# Mutating an antibody Fv against a Marinoscillum J domain-containing protein

Target sequence: MNLRAYLIGKKIDPDRLKSNESDLYKSFNIIFSQMHPDSFTAQKLFLINKLRRKYRLEKEPEENAVKQVKKVKPKIVPRLK

Starting Fv: VH: EVQLVESGGGLVQPGGSLRLSCAASGFTYNNDTMHWVRQAPGKGLEWVGLIFLKKGNKIYDPKFQDRATISADNSKNTAYLQMNSLRAEDTAVYYCARVTQQGFQYWGQGTLVTVSS VL: DIQMTQSPSSLSASVGDRVTITCRASRDILSVVNWYQQKPGKAPKVLIYYGKKLAEGVPSRFSGSGSGTDYTLTISSLQPEDFATYYCLQNLGIPLTFGQGTKVEIK

Computed backbone of the complex, before any changes:
């Protein structure tokens, strides 16, 4: 799973994050490839939650991008934020 | 119980080299990082770099990139910091530390490196 | 690099005083700031993480606040064991950077 797919799965708009937080996005690319996604989430939980609120994914991208997260069912209520 | 113990510090002449060790015990070693942080006498804390323990990739503060090497031996639960071309300003206590969600939660007691002729 | 400017560099206070230490980041760090206490000859100990969250085992007289570039550590009623040096740390960007420290001394 790449960083873009991870962010979409967390309901974070990756294009808004990249353009508004370019240095953070570069840092995430370096770090995310080096660790398990669950470990990345656990260590950065409160930052990930803040980024979700600030750069909320308003609707899911095209079908091709979504199929990398197909195993992660949307059992979480997306509109709680 | 997680414990970190640094070793390998001592007196070194300018231009010399030294390898520091960070032995982890009480181990829950997996998809984590190990960091090196130093503190010159009477001065503040300075981050040196990190290693991703599983994959072995490293990130350094650019100030150290040309003369520091961080490595790990997972069979020994030990991380290393090799410093080359040492100068007087490298005199410091060197700590290893592990990051959790709460930041640098686990630290060793530090090992002193003194660079003096 | 993200610079962390900590103030004051030192202060004198009495037991029971309210102590405030500030850090200013050179850019918005999204509350990704930790605070550490260090006593002479000891490793640092985390007090506050993510701007305001109290680390495990840390007394409730310690608190963190702030947002954006400006962050504060407060000790509501200084105790004898609180005379130490305090550091802020940003962990948003690489390299990780500490403030220069604030030494809290007995008056």
């Amino acid at each position: 799973m790449n960083l873009r797919a991870y962010l979409i799965g967390k309901k974070i708009d990756p294009d808004r994050l990249k353009s508004n937080e370019s240095d953070l996005y570069k840092s995430f690319n370096i770090i995310f490839s080096q660790m398990h996604p669950d470990s990345f989430t656990a260590q950065k939980l409160f930052l990930i939650n803040k980024l979700r609120r600030k750069y909320r994914l308003e609707k899911e991208p095209e079908e091709n991008a979504v199929k990398q997260v197909k195993k992660v069912k949307p059992k979480i209520v997306p509109r709680l934020k | 119980e997680v414990q970190l113990v640094e070793s390998g510090g001592g007196l070194v002449q300018p231009g010399g080299s030294l390898r520091l060790s960070c032995a982890a015990s009480g181990f829950t070693y997996n998809n984590d990082t190990m960091h090196w942080v130093r503190q010159a006498p009477g001065k503040g804390l300075e981050w040196v770099g990190l290693i991703f323990l599983k994959k072995g990739n490293k990130i350094y503060d650019p100030k150290f990139q040309d003369r520091a090497t961080i490595s790990a031996d997972n069979s020994k639960n030990t991380a290393y910091l090799q410093m080359n071309s040492l100068r007087a300003e490298d005199t410091a206590v060197y700590y290893c530390a592990r990051v959790t969600q709460q930041g640098f939660q686990y630290w060793g007691q530090g090992t002193l490196v003194t660079v003096s002729s | 690099d993200i610079q962390m400017t900590q103030s004051p560099s030192s202060l004198s206070a009495s037991v029971g005083d309210r102590v405030t230490i500030t850090c200013r980041a050179s850019r918005d760090i999204l509350s990704v700031v930790n605070w550490y206490q260090q006593k002479p000859g000891k490793a640092p100990k985390v007090l506050i993480y993510y701007g305001k969250k109290l680390a495990e085992g840390v007394p409730s007289r310690f608190s963190g606040s702030g947002s954006g570039t400006d962050y504060t550590l407060t000790i509501s009623s200084l105790q004898p064991e609180d005379f130490a040096t305090y550091y802020c740390l940003q962990n948003l960007g690489i390299p990780l950077t500490f403030g220069q420290g604030t030494k809290v001394e007995i008056k």

The site on this J domain-containing protein is mostly helical. In the starting design, VH CDR-H2 meets target I31, S33 and Q34, while CDR-H1 and CDR-H3 reach target A42, Q43 and F46. VL covers the target's hydrophobic L24, F46 and L47, along with the charged E21 and K50.

All structures and changes in binding here come from prediction, not measurement. Numbering is sequential along each chain. Each mutant is built on and compared with the working design, the best so far.

## VH F to Y at position 52

Predicted affinity decreases with this CDR-H2 mutation. F52 rests against target I31 and Q34, whereas tyrosine, in a shifted pose, meets Q34 and M35 and leaves I31. The added hydroxyl may fit poorly on this partly nonpolar surface. F52 stays.

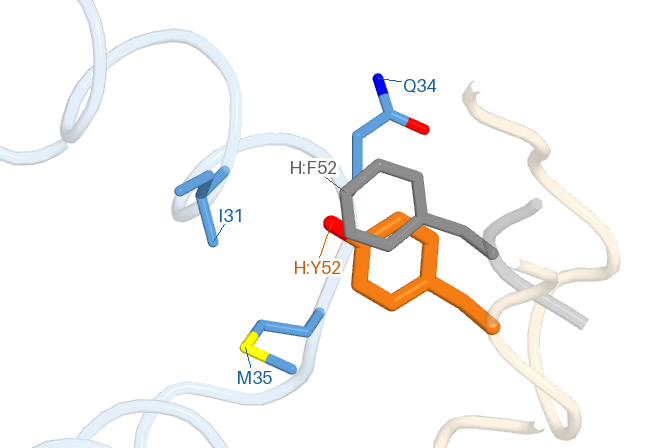
VH F to Y at position 52 near target I31, Q34 and M35, with the old side chain gray, the new one orange and target residues blue. Dashes in these pictures mark polar contacts in a single prediction; some don't hold up in repeat predictions, and the text doesn't count them.

## VL R to E at position 27, L to R at 30 and V to T at 32

This mutant ranks far worse and is dropped. In CDR-L1, R27 forms a salt bridge with target E21, L30 lies against target L47 and K50, and V32 also touches L47. The mutant cannot be placed reliably. Like charges near E21 and K50, or added polarity beside L47, could each be responsible.

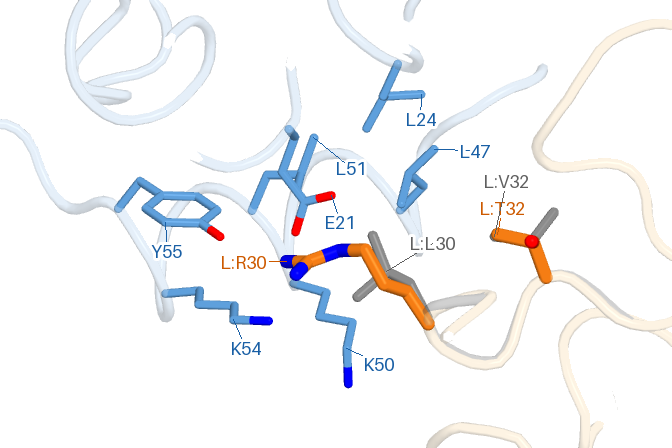
The VL mutations at 30 and 32, overlaid on the earlier pose near target E21, L47 and K50.

## VL V to F at position 32

Phenylalanine here is expected to hurt badly, so V32 stays. Valine makes a compact hydrophobic contact with target L47, and the mutant yields no trustworthy complex. The ring is also hydrophobic, but may simply be too large.

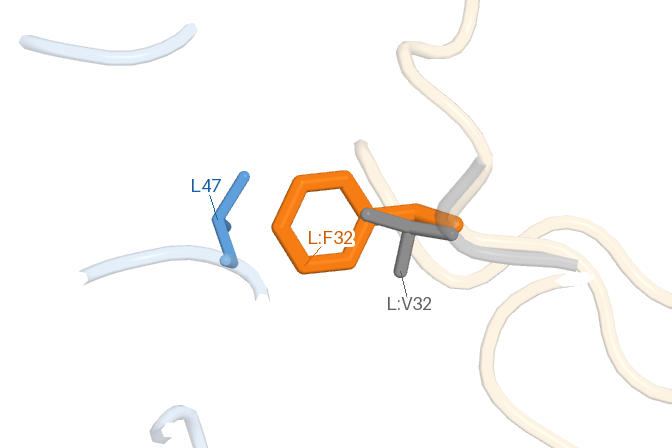
VL V to F at position 32, overlaid on the earlier pose beside target L47.

## VH K to S at position 58

Predicted affinity increases, and S58 enters the working design. Neither residue at this CDR-H2 position holds a lasting contact with the target. The pose shifts and VL Y50 gains contact with target K50, so any benefit is probably indirect.

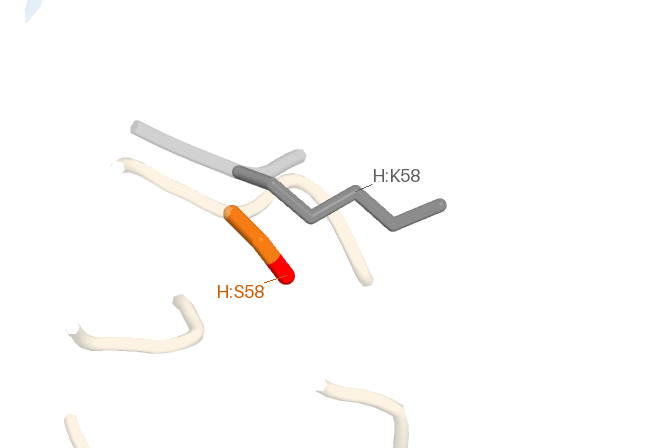
VH K to S at position 58, with no target residue close enough to draw.

## VH Q to R at position 101

This CDR-H3 mutant ranks better, and R101 is carried forward. In the current pose, glutamine only grazes target A42, Q43, L45 and F46. Arginine hydrogen-bonds to the A42 backbone and lies against the other three. Its long aliphatic stem and polar tip plausibly suit this mixed surface.

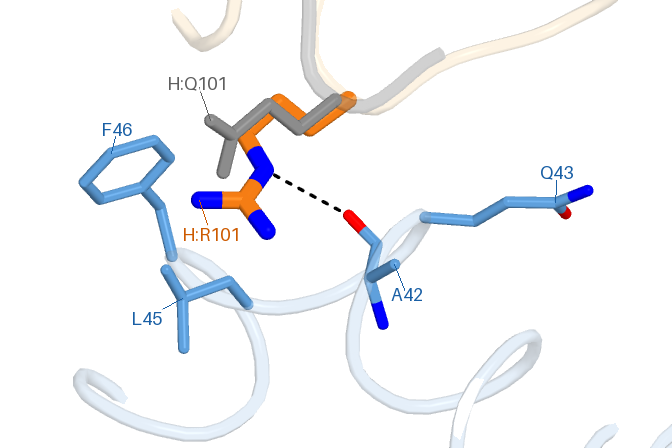
VH Q to R at position 101 beside target A42, Q43, L45 and F46.

## VH Q to D at position 102

Predicted affinity falls sharply, and the mutation is discarded. Q102 in CDR-H3 has no persistent target contact, and aspartate merely brushes target A42, I76, P78 and R79. The pose shifts, adding contacts with target I30, M35 and Q43, but VH R101 loses target L45 and F46. The new charge may pull CDR-H3 away from that hydrophobic patch.

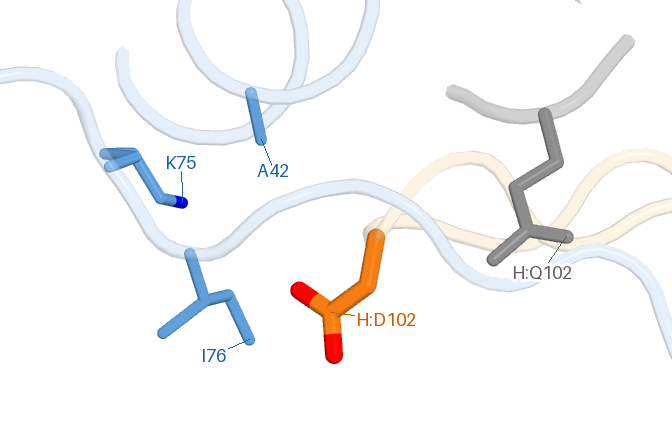
VH Q to D at position 102 near target A42, K75 and I76, with the old binder overlaid on the new pose.

## VH F to V at position 52, V to F at 99 and Q to D at 102

The combination ranks far worse and is set aside. Beforehand, F52 contacts target I31 and Q34, V99 skims target Q43, and Q102 has no stable partner. Afterward, no dependable pose emerges. D102 is already unfavorable alone, but the loss cannot be divided among the three mutations.

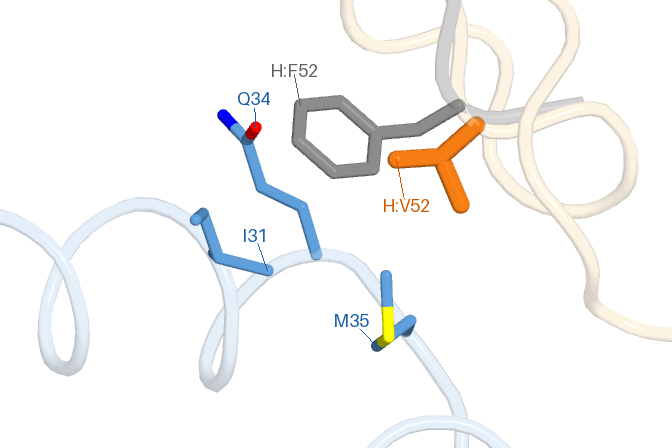
VH F to V at position 52 near target I31, Q34 and M35.

## VH N to G at position 57 and V to F at 99, with VL P to L at 95

Together these are expected to help, and all three join the working design. N57 touches and hydrogen-bonds to target Q34; glycine bonds to it through the backbone. Where V99 skims target Q43, F99 makes a backbone hydrogen bond. VL position 95 has no lasting target contact either way.

Elsewhere, VH F52 gains target M35 and VL I94 gains target I30, while VL Y50 loses target L47. The loops may settle more favorably, but no single mutation can take the credit.

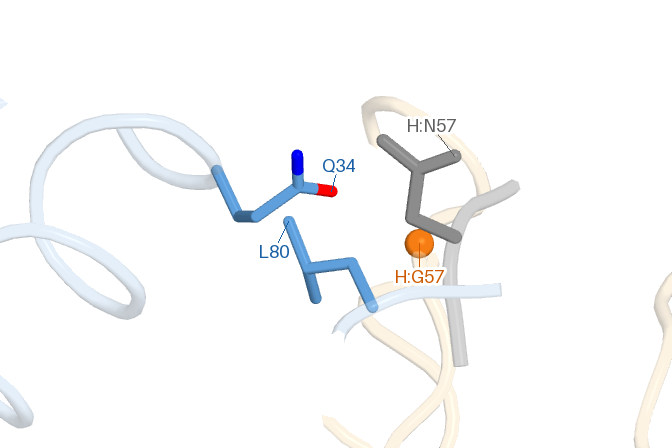
VH N to G at position 57 near target Q34 and L80, with the old binder overlaid on the new pose.

## VH D to Y at position 32, with VL L to D at 30 and Y to V at 50

A large decrease in predicted affinity rules this mutant out. VH D32 only brushes target Q43, but VL L30 covers target L47 and K50, and VL Y50 both touches target F46 and hydrogen-bonds to its backbone. The mutant's placement is too uncertain to give contacts. Charge beside L47 and loss of the tyrosine are plausible causes, though neither is isolated.

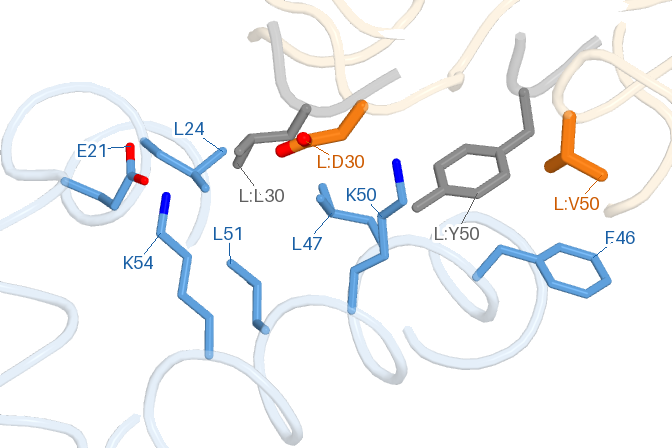
The VL mutations at 30 and 50 near target F46, L47 and K50.

## VH N to D at position 31

Predicted affinity is essentially unchanged, so N31 stays in CDR-H1. Asparagine just reaches target S39. Aspartate contacts target M35, H36 and S39, hydrogen-bonding to S39 and the H36 backbone, while VH F99 loses its bond to target Q43. That loss, or the cost of taking a charge out of water, may offset the gains.

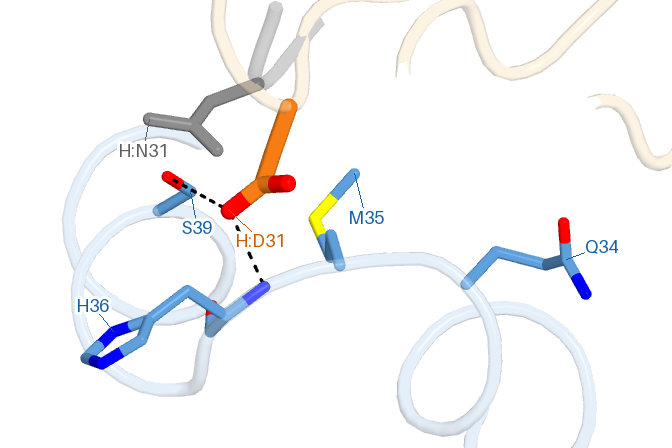
VH N to D at position 31 near target Q34, M35, H36 and S39.

## VH F to V at position 52

Alone, this mutation ranks far worse, and F52 is retained. Phenylalanine spans target I31, Q34 and M35, while valine reaches only the last two. Hydrogen bonds from VH G57, F99 and R101 also disappear. Both valine and tyrosine lose I31, suggesting that this contact helps seat VH.

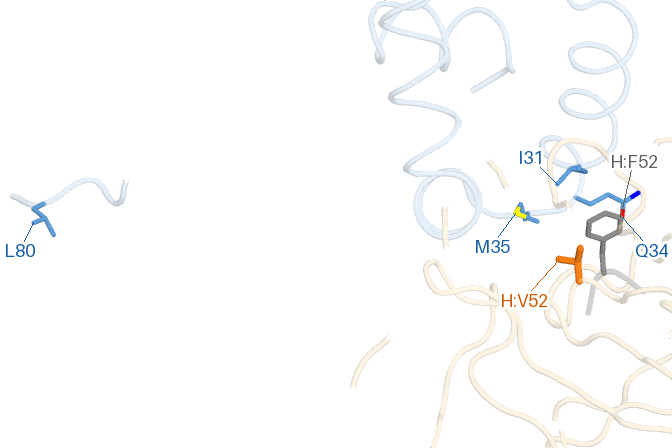
VH F to V at position 52 beside target I31, Q34, M35 and L80.

## VL I to L at position 94

This CDR-L3 mutant ranks about the same, and I94 remains. Both isomers rest against target S27, I30 and I31. Hydrophobic bulk here seems to matter more than where the side chain branches.

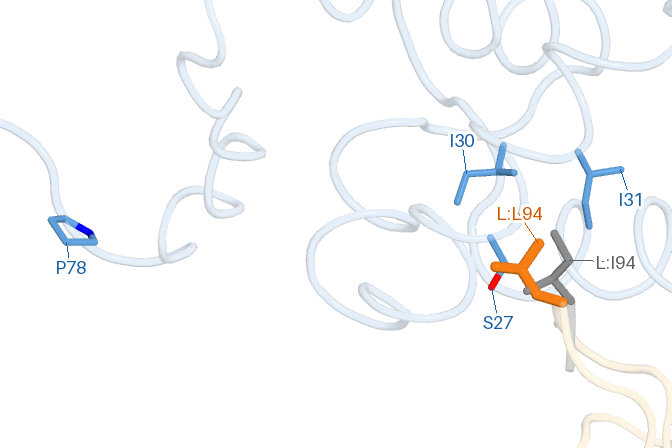
VL I to L at position 94 near target S27, I30 and I31.

## VH K to E at position 54

Reversing this CDR-H2 charge is expected to make little difference, so K54 stays. Lysine lightly touches target Q34 and H36; glutamate does likewise and also brushes M35. The VH N31 backbone gains a hydrogen bond to target S39. Position 54 is probably too peripheral for its charge to count.

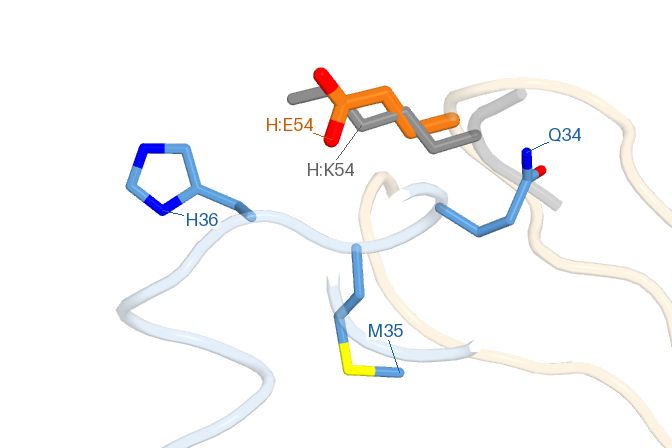
VH K to E at position 54 near target Q34, M35 and H36.

## VH R to Q at position 101

Restoring glutamine leaves predicted affinity about level, and R101 stays. Glutamine keeps the hydrogen bond to the target A42 backbone and the F46 contact, but gives up packing against A42 and L45. Arginine's earlier advantage thus seems to depend on context: in this design, glutamine also engages the site.

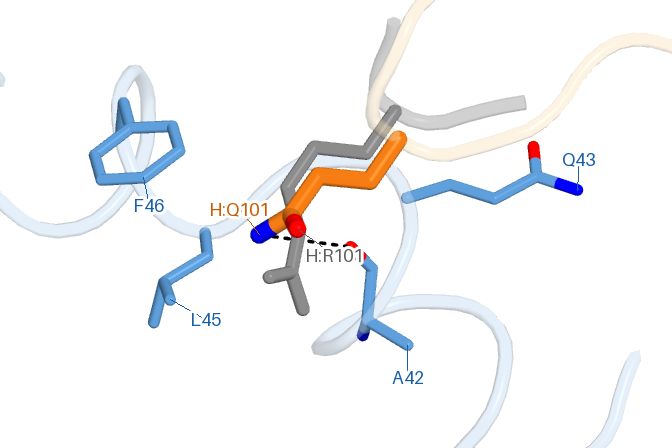
VH R to Q at position 101 beside target A42, Q43, L45 and F46.

## VL S to E at position 31

The ranking hardly moves, and this CDR-L1 mutation is not kept. Serine grazes target K50, whereas glutamate forms a salt bridge with it, and VL Y50 regains target L47. A salt bridge may add little when both charges are already well solvated by water.

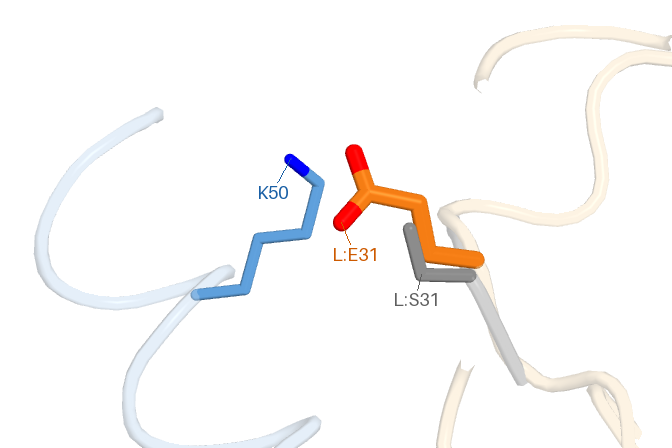
VL S to E at position 31 beside target K50.

## VH R to L at position 101

Leucine is expected neither to help nor to hurt, so R101 remains. The mutant loses the contacts with target A42 and L45, including the hydrogen bond, and VH F99 loses its bond to target Q43. Contact with target F46 survives. Arginine, glutamine and leucine all share it here, so it may be this position's main contribution.

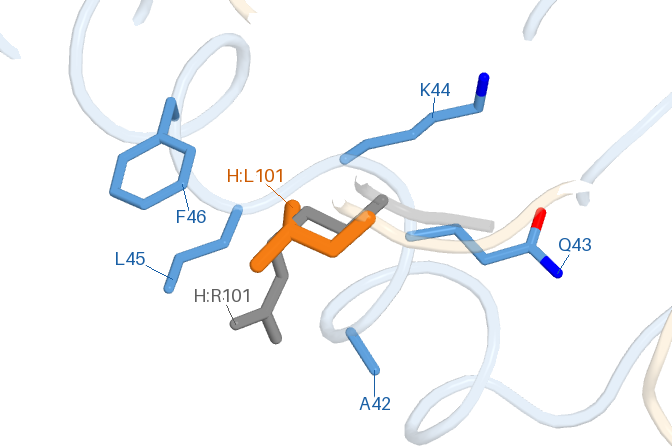
VH R to L at position 101 near target A42, L45 and F46.

## VH D to M at position 32

No clear change in predicted affinity follows, and D32 stays. Both residues sit at the edge of target Q43. VH N31 gains a hydrogen bond to target S39, while VL Y49 loses target F46. The acidic group appears dispensable in this design.

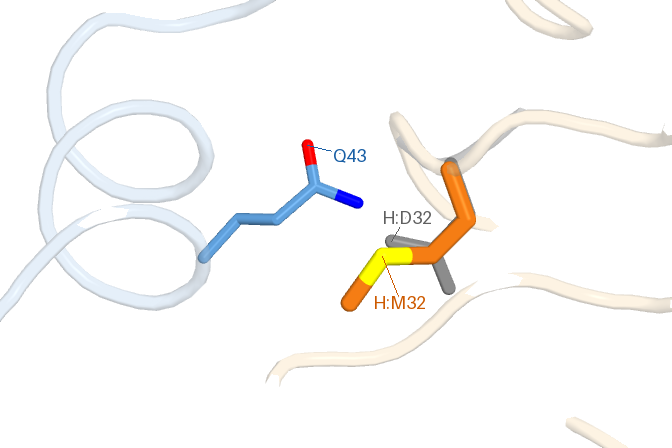
VH D to M at position 32 beside target Q43.

## VH S to I at position 58

Isoleucine ranks level with serine, which is retained. Neither makes a sustained target contact, although VL I94 loses target I30 in the mutant. The earlier gain here may reflect removing lysine more than adding serine, but the contacts do not settle this.

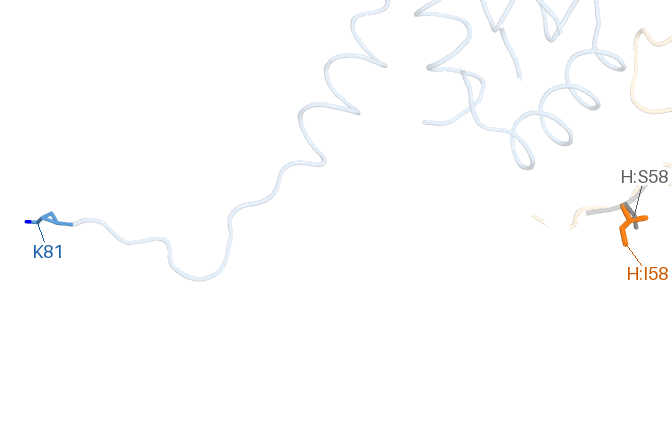
VH S to I at position 58 near target K81.

## The final design

The best design overall: VH: EVQLVESGGGLVQPGGSLRLSCAASGFTYNNDTMHWVRQAPGKGLEWVGLIFLKKGGSIYDPKFQDRATISADNSKNTAYLQMNSLRAEDTAVYYCARFTRQGFQYWGQGTLVTVSS VL: DIQMTQSPSSLSASVGDRVTITCRASRDILSVVNWYQQKPGKAPKVLIYYGKKLAEGVPSRFSGSGSGTDYTLTISSLQPEDFATYYCLQNLGILLTFGQGTKVEIK

It carries VH G57, S58, F99 and R101, plus VL L95. It ranks far better than the starting design, and its interface is predicted with confidence.

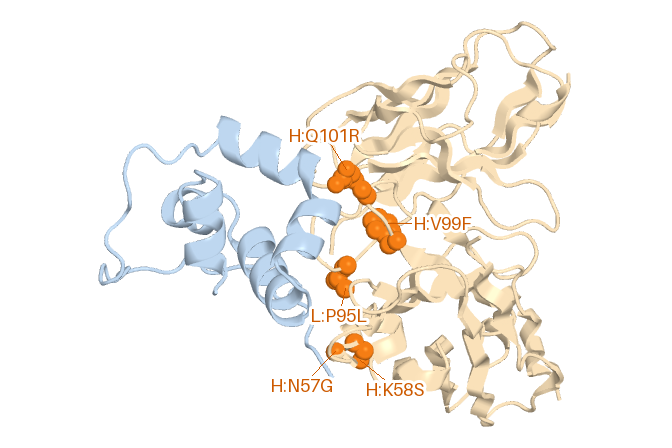
The whole final complex, with the target pale blue, the binder pale orange and side chains that differ from the start as orange spheres.

## What the target wants from a binder

The predictions favor hydrophobic coverage of two patches. Target I30, I31 and M35 are covered between them by phenylalanine at VH 52 and isoleucine or leucine at VL 94. Target F46 and L47 are covered by VL L30, V32, Y49, Y50, K53 and L92, though among these only position 32 is tested alone, favoring valine over phenylalanine. VH 101 needs a side chain that reaches F46, and arginine, glutamine and leucine all serve in the final setting.

Polar contacts complete the modelled interface: VL R27 with target E21, VH K55 with the target S33 backbone, and the VH G57 and F99 backbones with target Q34 and Q43. Extra polar contacts from position 31 of either chain bring no predicted gain, and VH 32 and 54 tolerate the changes tried. At VH 58, an uncharged residue is favored.

The predictions argue against tyrosine or valine at VH 52, phenylalanine at VL 32 and aspartate at VH 102. Charge at VL 30 is also suspect, although it appears only alongside other mutations.